# Changing a nanobody against an IrrE N-terminal-like domain

The binder covers a patch of strands, loops and helices where hydrophobic side chains lie among polar groups. This surface belongs to the target, an IrrE N-terminal-like domain-containing protein from Chloroflexota. All structures and binding outcomes here are computer predictions, not measurements.

Target: MVNPRLKSEKILADLQYNFQDFTIDHFIKWIGELKSRRILSYPLNMSAGLFGAWLTDDEEPNEYIFYRADVPPMHQIHIQLHELAHFLLGHPTLHITRELLAAALRGEGELPFNELARLRSTLKPEDSRSIREVESEILASVIQEQIIRHSQLDQLTRGISSDKNIANYLKDLGMI

Starting nanobody (VHH): EVQLVESGGGLVQAGGSLRLSCVASGISISDHTMAWYRQPPGNERDWVATITYDFIQYADSVKGRFTVSRDNAKNTLYLQMNSLEPEDTATYYCWDQSYNIWGQGTLVTVSS

Structure prediction before any mutation:
């Protein structure tokens, strides 16, 4: 692969997504419709060292994204983009049953995070030599650049607040 | 106009209880991922709990003491806070992920 950024830019262009007024939920729905899959995203109170996971249903055309709930919203969005990037890039992942999913969401079962972690080496930078993790982070970063660019442009063109103090306050809270 | 409005904060003694409400207008919240956050005085905003569909995740510091619920008919998200401690003193905010919007916050003060 000569230029992984160009690959990511092509994937993003092929989605034909409009980043005006971006929300992660709308983006996930768009991709799901485009790929004829139901993509469902769930926050979890995860143990240390684990940030997210993409797992697939063993019977239905459902994809499950899990993300660490105890980090700031922008970090939560980036984690979801990273896992979604694995899906968009067609990387291998683990299959789970709907029963295991439901139990894990109720706090009564464990998802196969240890096995997934062996497939994914992003938890420690010195261990992140997997080409798949590098590809996923590049794609997630390319997408996040578009989110940030359009958020800043939207704020400026709308004048959500002509008062710079209010606009700066909202930006500090991650609301724009 | 889409809006979230929190209420129910106030002054309460340690060991007491409060119920916070987050009323949404201009949108239905029934299928949204929504969260409660809190900002202690002089500190950064901390995650408290998140609801997605009918599944709820809690921060370890509040698990067993706080309960989230959602009333779709009233378009309202609730946070029931029991066994309050002085460390729970904060401004509490609700957040809707689907619209990326926050409420204005409601202050909870827990005195010893």
């Amino acid at each position: 692969m000569v230029n992984p950024r160009l690959k990511s830019e092509k994937i993003l262009a092929d989605l034909q997504y409009n980043f005006q007024d971006f929300t992660i939920d709308h983006f996930i729905k768009w991709i799901g419709e485009l790929k004829s899959r139901r993509i469902l995203s769930y926050p979890l109170n995860m143990s240390a060292g684990l940030f997210g996971a993409w797992l697939t249903d063993d019977e239905e055309p459902n994809e499950y994204i899990f993300y660490r709930a105890d980090v700031p919203p922008m970090h939560q969005i980036h984690i979801q983009l990273h896992e979604l990037a694995h899906f968009l890039l067609g990387h291998p992942t683990l299959h789970i049953t709907r029963e295991l999913l439901a139990a894990a969401l109720r706090g009564e079962g464990e998802l196969p995070f240890n096995e997934l972690a062996r497939l994914r080496s992003t938890l420690k930078p010195e261990d992140s030599r997997s080409i798949r993790e590098v590809e996923s982070e590049i794609l997630a970063s390319v997408i996040q650049e578009q989110i940030i660019r359009h958020s800043q442009l939207d704020q400026l063109t709308r004048g959500i607040s002509s008062d710079k103090n209010i606009a700066n306050y909202l930006k500090d809270l991650g609301m724009i | 106009e889409v809006q979230l409005v929190e209420s129910g904060g106030g002054l309460v003694q340690a060991g007491g209880s409060l119920r916070l409400s987050c009323v949404a207008s201009g949108i239905s919240i029934s299928d949204h991922t929504m969260a409660w956050y809190r900002q202690p005085p002089g500190n950064e905003r901390d995650w408290v709990a998140t609801i997605t569909y009918d599944f709820i995740q809690y921060a370890d510091s509040v698990k067993g003491r706080f309960t989230v619920s959602r009333d779709n008919a009233k378009n309202t998200l609730y946070l029931q806070m029991n066994s309050l401690e002085p460390e729970d003193t904060a401004t509490y905010y609700c957040w809707d992920q689907s619209y990326n919007i926050w409420g204005q916050g409601t202050l909870v003060t827990v005195s010893s």

Numbering runs sequentially along each chain, without an antibody scheme. Every change is in the binder, and each variant is compared with the parent, the best design so far.

## Variant 1: Y53I

Problem: If Y53I were built, would it be predicted to outbind the parent?

Solution: No, it is expected to fall far short. In CDR2, Y53 only grazes target L40 and Y42, yet with isoleucine no reliable complex emerges. Such light contacts do not explain so large a loss.

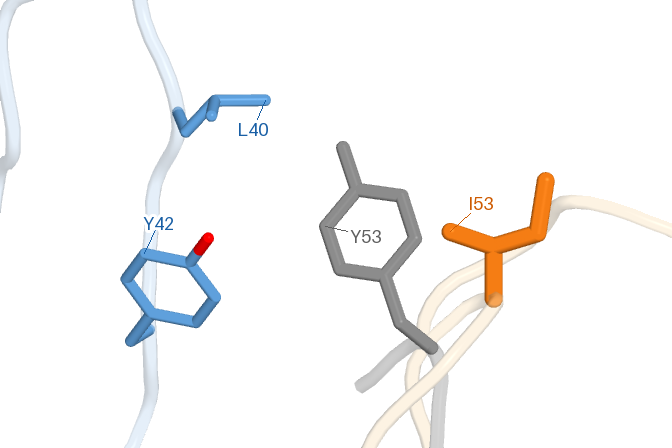
Y53I beside target L40 and Y42, with the old side chain gray, the new one orange and target residues blue. Here and below, any dashes link polar atoms that lie close in one sampled model; the text goes by what most predictions agree on, which may be fewer bonds.

## Variant 2: T33S and Y99N

Problem: What happens to predicted affinity when T33S and Y99N are introduced?

Solution: It falls sharply. T33 in CDR1 brushes target P43 and Y67, and Y99 in CDR3 brushes target T23. With both side chains smaller, the binder has no dependable placement. Neither change can be blamed alone.

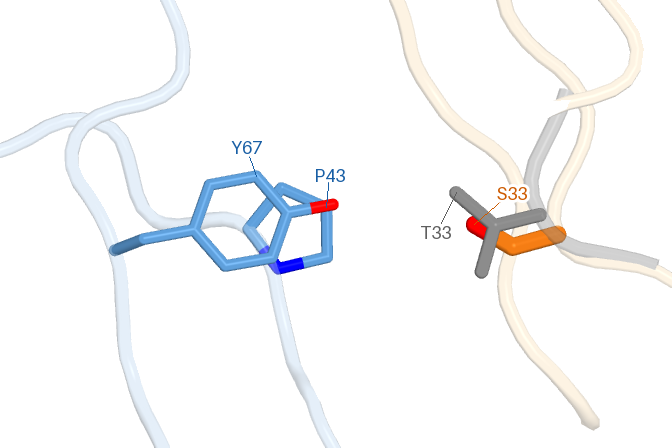
T33S with target P43 and Y67.

## Variant 3: F55L and S98G

Problem: Following F55L and S98G, how does modelled binding compare with the parent's?

Solution: It is far worse, with no trustworthy pose. F55 in CDR2 rests against target L105, while S98 in CDR3 hydrogen-bonds to target D25 and, through its backbone, T23. Losing the aromatic ring could matter, as could trading a hydroxyl for flexible glycine.

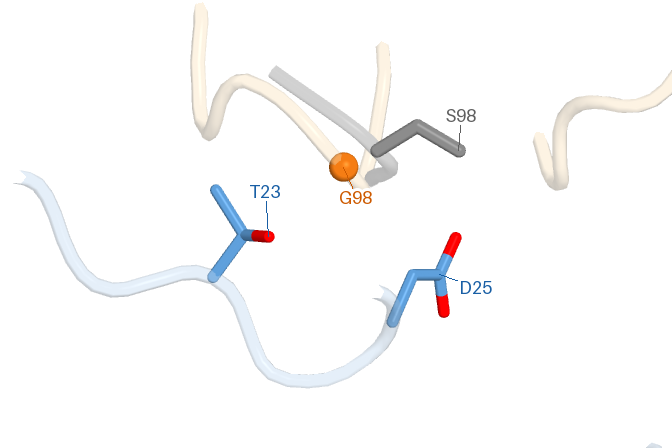
S98G, overlaid on the earlier pose, with target T23 and D25.

## Variant 4: I56P

Problem: Would an I56P variant be expected to beat the parent?

Solution: Most likely, yes. I56 in CDR2 makes no persistent contact, and proline only skims target L105. Proline restricts the backbone, so it may steady the loop between the contact residues F55 and Q57. I56P is carried forward.

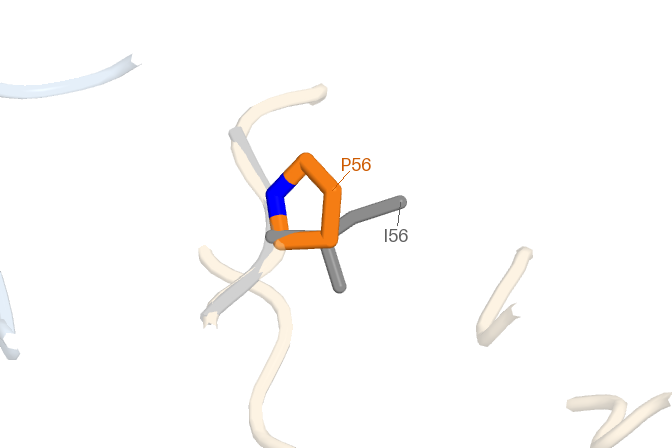
I56P, with no target residue near enough to draw.

## Variant 5: Q57F and W95E

Problem: What do Q57F and W95E do to computed affinity?

Solution: It drops steeply, and no reliable pose remains. Q57 in CDR2 lies against target L44 and hydrogen-bonds to the backbone of N45 and L105, bonds a phenyl ring cannot make. W95 in CDR3 covers target P73, a nonpolar surface ill suited to glutamate. Either change could be responsible.

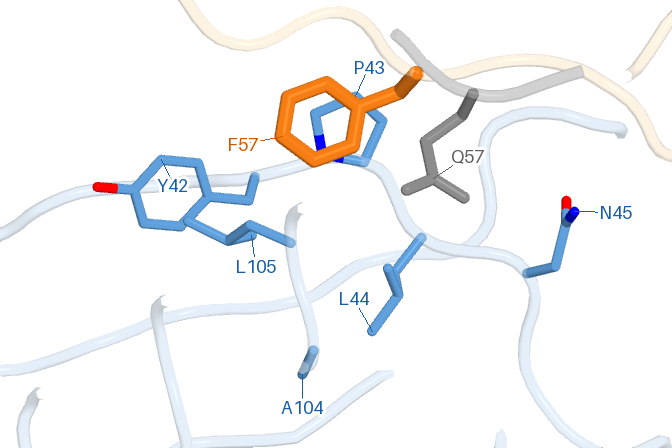
Q57F among target Y42, P43, L44, N45, A104 and L105.

## Variant 6: H32N

Problem: After H32N, how does predicted binding compare with the parent's?

Solution: It is comparable, and the parent stays. Neither residue at this CDR1 position keeps in contact with the target. Binder S98 gains contacts with target T23 and D25, without evident benefit.

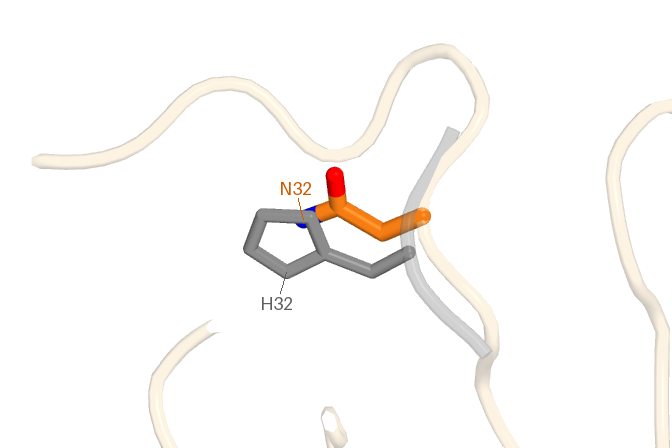
H32N, with no target residue within drawing range.

## Variant 7: T33I

Problem: Is T33I predicted to bind better than the parent?

Solution: Probably not; it falls short. Threonine lightly touches target P43 and Y67. Isoleucine presses on P43, but binder Q97 loses its hydrogen bond to target Q80. The added bulk may disturb the surrounding fit.

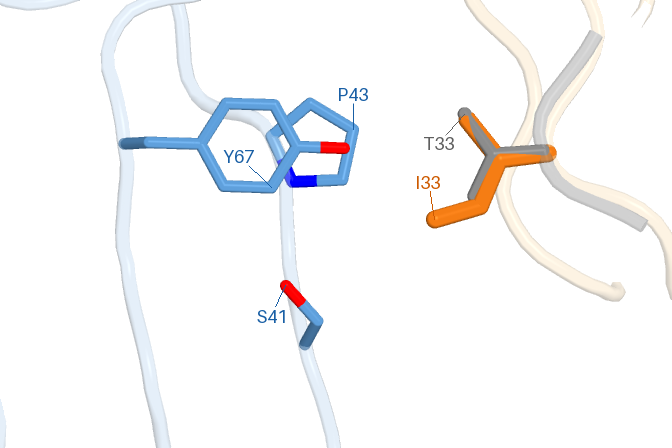
T33I near target S41, P43 and Y67.

## Variant 8: T50S and T52A

Problem: How does modelled affinity respond to T50S and T52A?

Solution: It rises greatly. Both CDR2 threonines sit against target P43, with T52 also meeting Y42. Serine and alanine keep only the P43 contacts, while binder T33 now settles against P43, Y53 against target L40, and S98 against target D25. Smaller side chains may let the binder sit closer, though the credit cannot be divided. Both are carried forward.

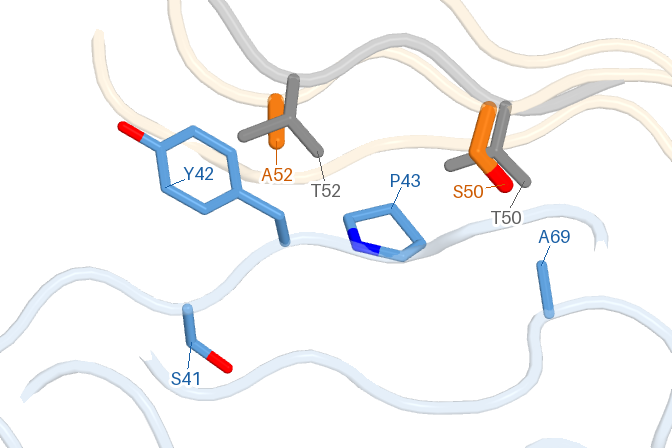
T52A and T50S with target S41, Y42, P43 and A69.

## Variant 9: T33L

Problem: Following T33L, how does computed binding compare with the parent's?

Solution: It is far worse. T33 fits against target P43, whereas leucine yields no credible complex. Together with T33I, this suggests there is little spare room here.

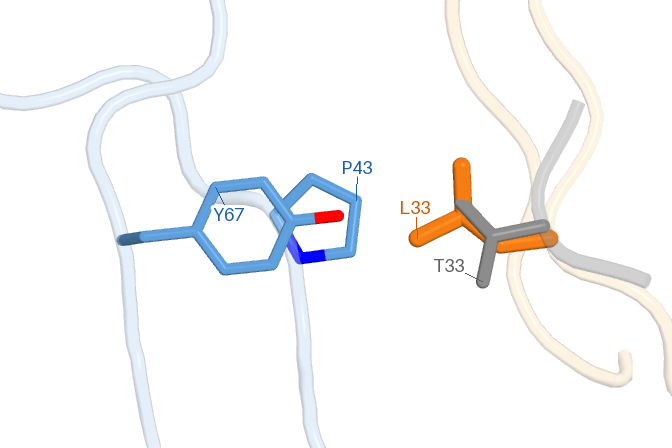
T33L beside target P43 and Y67.

## Variant 10: Y53I

Problem: Built on the current parent, would Y53I be predicted to win?

Solution: Probably not; they would be even. Tyrosine lies against target L40 and Y42, while isoleucine just reaches Y42, and binder S98 gains a backbone hydrogen bond to target T23. The change that was so costly in variant 1 is tolerated, perhaps because the remodelled CDR2 holds the pose better. The parent stays.

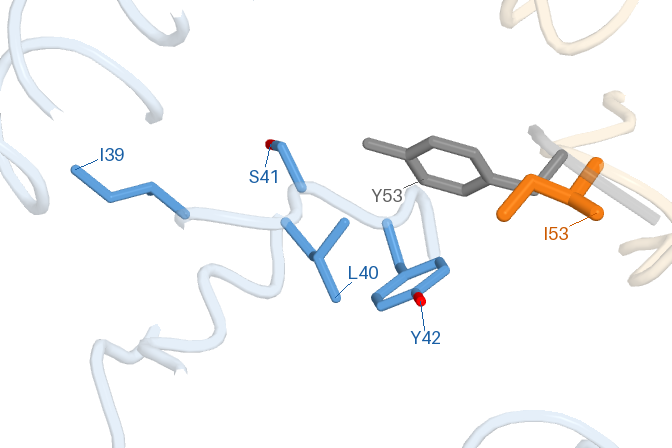
Y53I with target I39, L40, S41 and Y42.

## Variant 11: Q57Y

Problem: What happens to predicted affinity with Q57Y?

Solution: It falls sharply, and the binder shifts. Glutamine's contacts with target L44, N45 and L105 disappear. Tyrosine instead meets target M74, H75 and H78, hydrogen-bonding to H78 and Q144. Binder T33 and S50 leave target P43, and W47 leaves target N45. The ring probably cannot replace an amide that reaches the target's backbone, and the new contacts do not compensate.

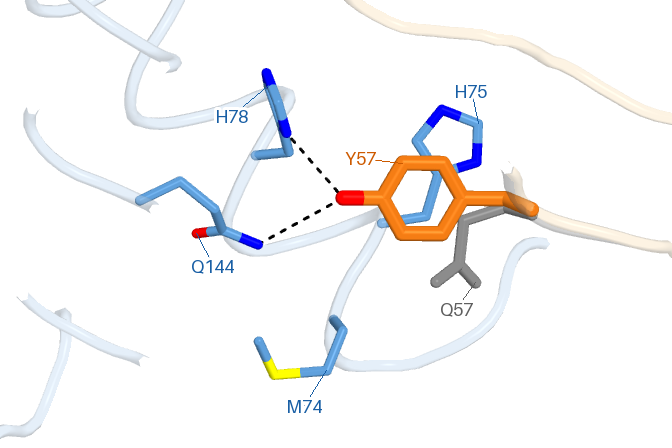
Q57Y with target M74, H75, H78 and Q144, the old binder overlaid on the new pose.

## Variant 12: N100Q

Problem: After N100Q, how does modelled binding compare with the parent's?

Solution: It is better. In CDR3, asparagine only grazes target M74. Glutamine, one methylene longer, lies against target T23 and I77 and hydrogen-bonds to the backbone of I24, so reach is the likely advantage. Binder Y37 also gains a hydrogen bond to the target's V71 backbone, and the S98 backbone bonds to T23. N100Q is carried forward.

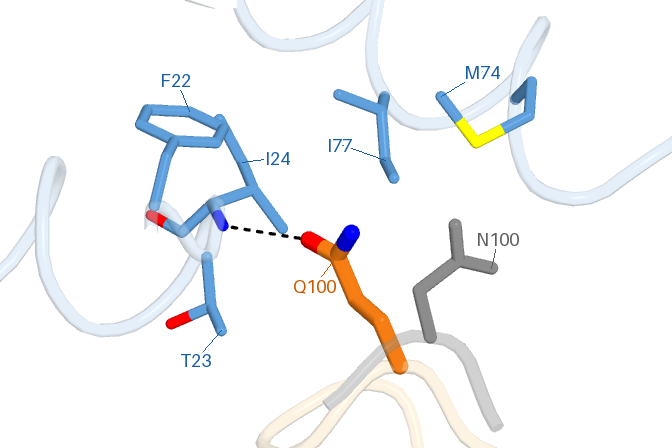
N100Q among target F22, T23, I24, M74 and I77.

## Variant 13: Y53I

Problem: With Q100 in place, would Y53I be expected to beat the parent?

Solution: Probably not; they come out level. Tyrosine's contacts with target L40 and Y42 vanish, and isoleucine forms no lasting replacement. The rest of the interface apparently suffices. The parent stays.

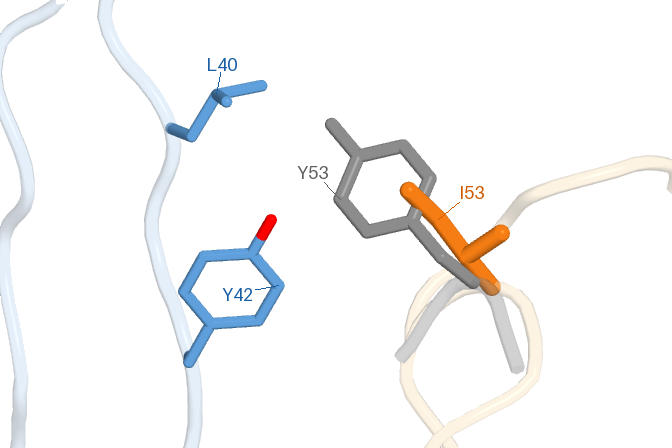
Y53I near target L40 and Y42.

## Variant 14: T33A

Problem: What does T33A do to computed affinity?

Solution: It holds steady, so the parent stays. Alanine gives up threonine's contact with target P43 and just brushes Y67. Staying small seems to matter more here than filling the space. This also casts suspicion on Y99N in variant 2, although that variant had a different parent.

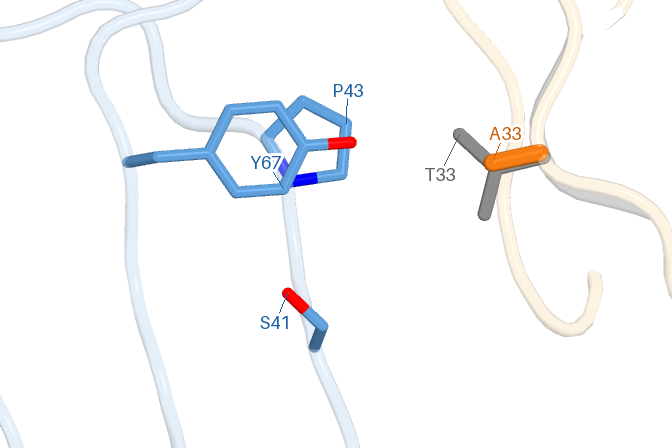
T33A with target S41, P43 and Y67.

## Variant 15: Y53L and Y99Q

Problem: Following Y53L and Y99Q, how does predicted binding compare with the parent's?

Solution: It is comparable, and the parent stays. Leucine reduces the Y53 contacts with target L40 and Y42 to a light touch on Y42. Glutamine skims target T23, as Y99 does. Neither ring appears essential in this parent.

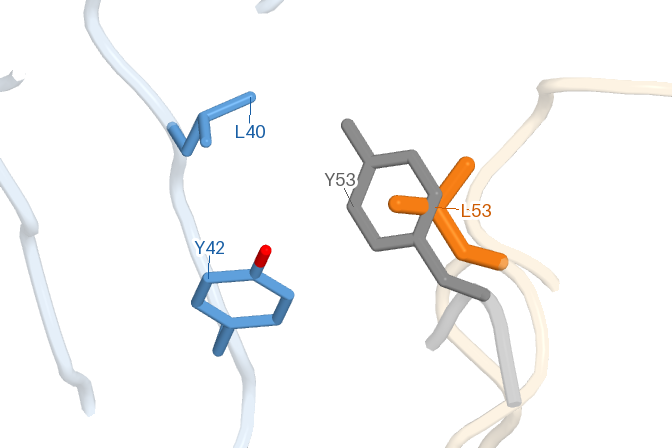
Y53L beside target L40 and Y42.

## Variant 16: W95F and Q100L

Problem: Would a variant with W95F and Q100L be predicted to outbind the parent?

Solution: Probably not; it is weaker. Phenylalanine still covers target P73. Leucine keeps Q100's contact with target I77 but loses T23 and the hydrogen bond to I24. Binder Y37 also loses target V71 and P73, and Q97 loses I24, while Y53 gains a bond to the target's S41 backbone and Y99 settles against T23. The missing amide is a plausible cause, but the smaller ring may contribute.

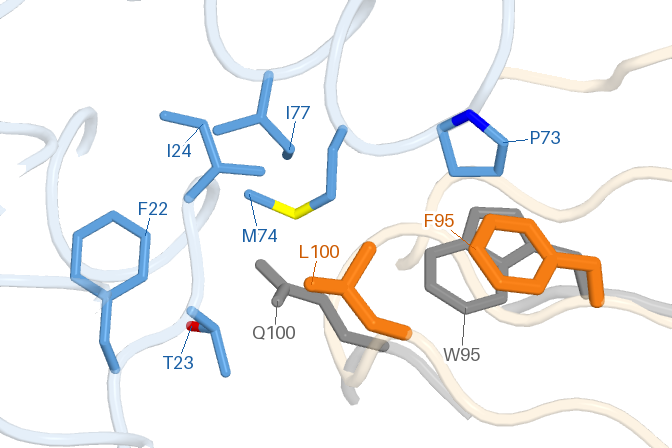
Q100L and W95F with target F22, T23, I24, P73, M74 and I77.

## Variant 17: A59S

Problem: What happens to modelled affinity when A59S is introduced?

Solution: It stays about the same. Alanine and serine at this CDR2 position both just graze target N45, and the hydroxyl finds no bonding partner on the target. The parent stays.

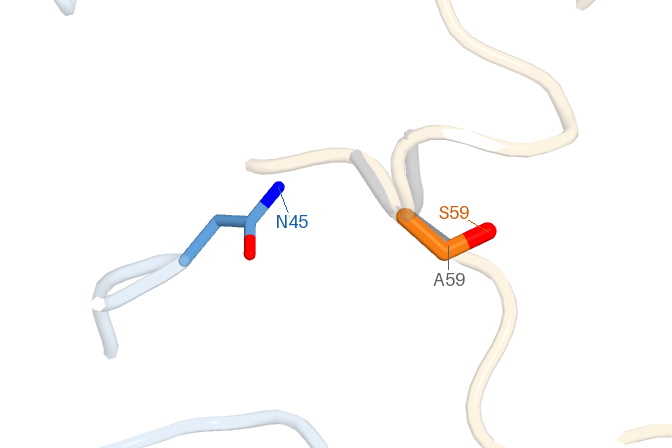
A59S next to target N45.

## The best design

Variant 12 is the best overall. It carries T50S, T52A, I56P and N100Q, has a confidently modelled interface, and is predicted to bind far better than the starting nanobody.

Final sequence: EVQLVESGGGLVQAGGSLRLSCVASGISISDHTMAWYRQPPGNERDWVASIAYDFPQYADSVKGRFTVSRDNAKNTLYLQMNSLEPEDTATYYCWDQSYQIWGQGTLVTVSS

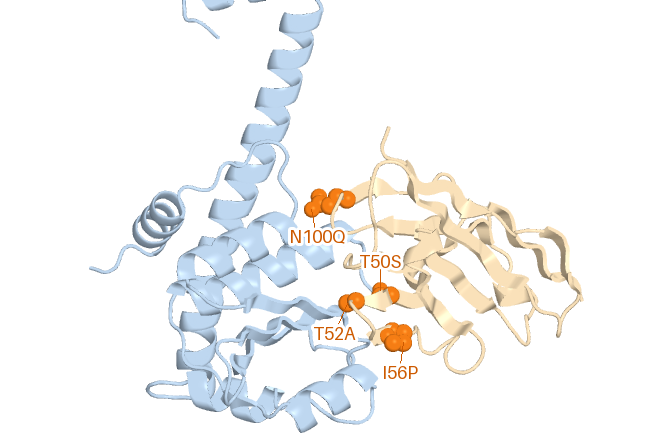
The whole final complex, with the target pale blue, the binder pale orange and side chains that differ from the start as orange spheres.

## What this target wants

Around target P43, the predictions favor small binder side chains: serine at 50 paired with alanine at 52, and threonine or alanine at 33. They also favor proline at 56, which may shape CDR2, and glutamines at 57 and 100, whose amides reach the target's backbone at N45, L105 and I24.

Binder aromatics cover nonpolar patches, with Y37, W95 and W102 on target P73, W47 on A69 and its neighbours, and F55 on L105. Binder Y58 and D60 hydrogen-bond to target N45, Q97 to D25, Y67 and Q80, and S98 to T23 and D25. None of these binder residues is changed alone, so their individual worth is uncertain.

Binder positions 32 and 59 tolerate the changes tried, while 53 and 99 accept some substitutions in the improved parents. The predictions argue against leucine or isoleucine at 33 and aromatic rings at 57, and they counsel caution in removing the polar groups at 98 and 100.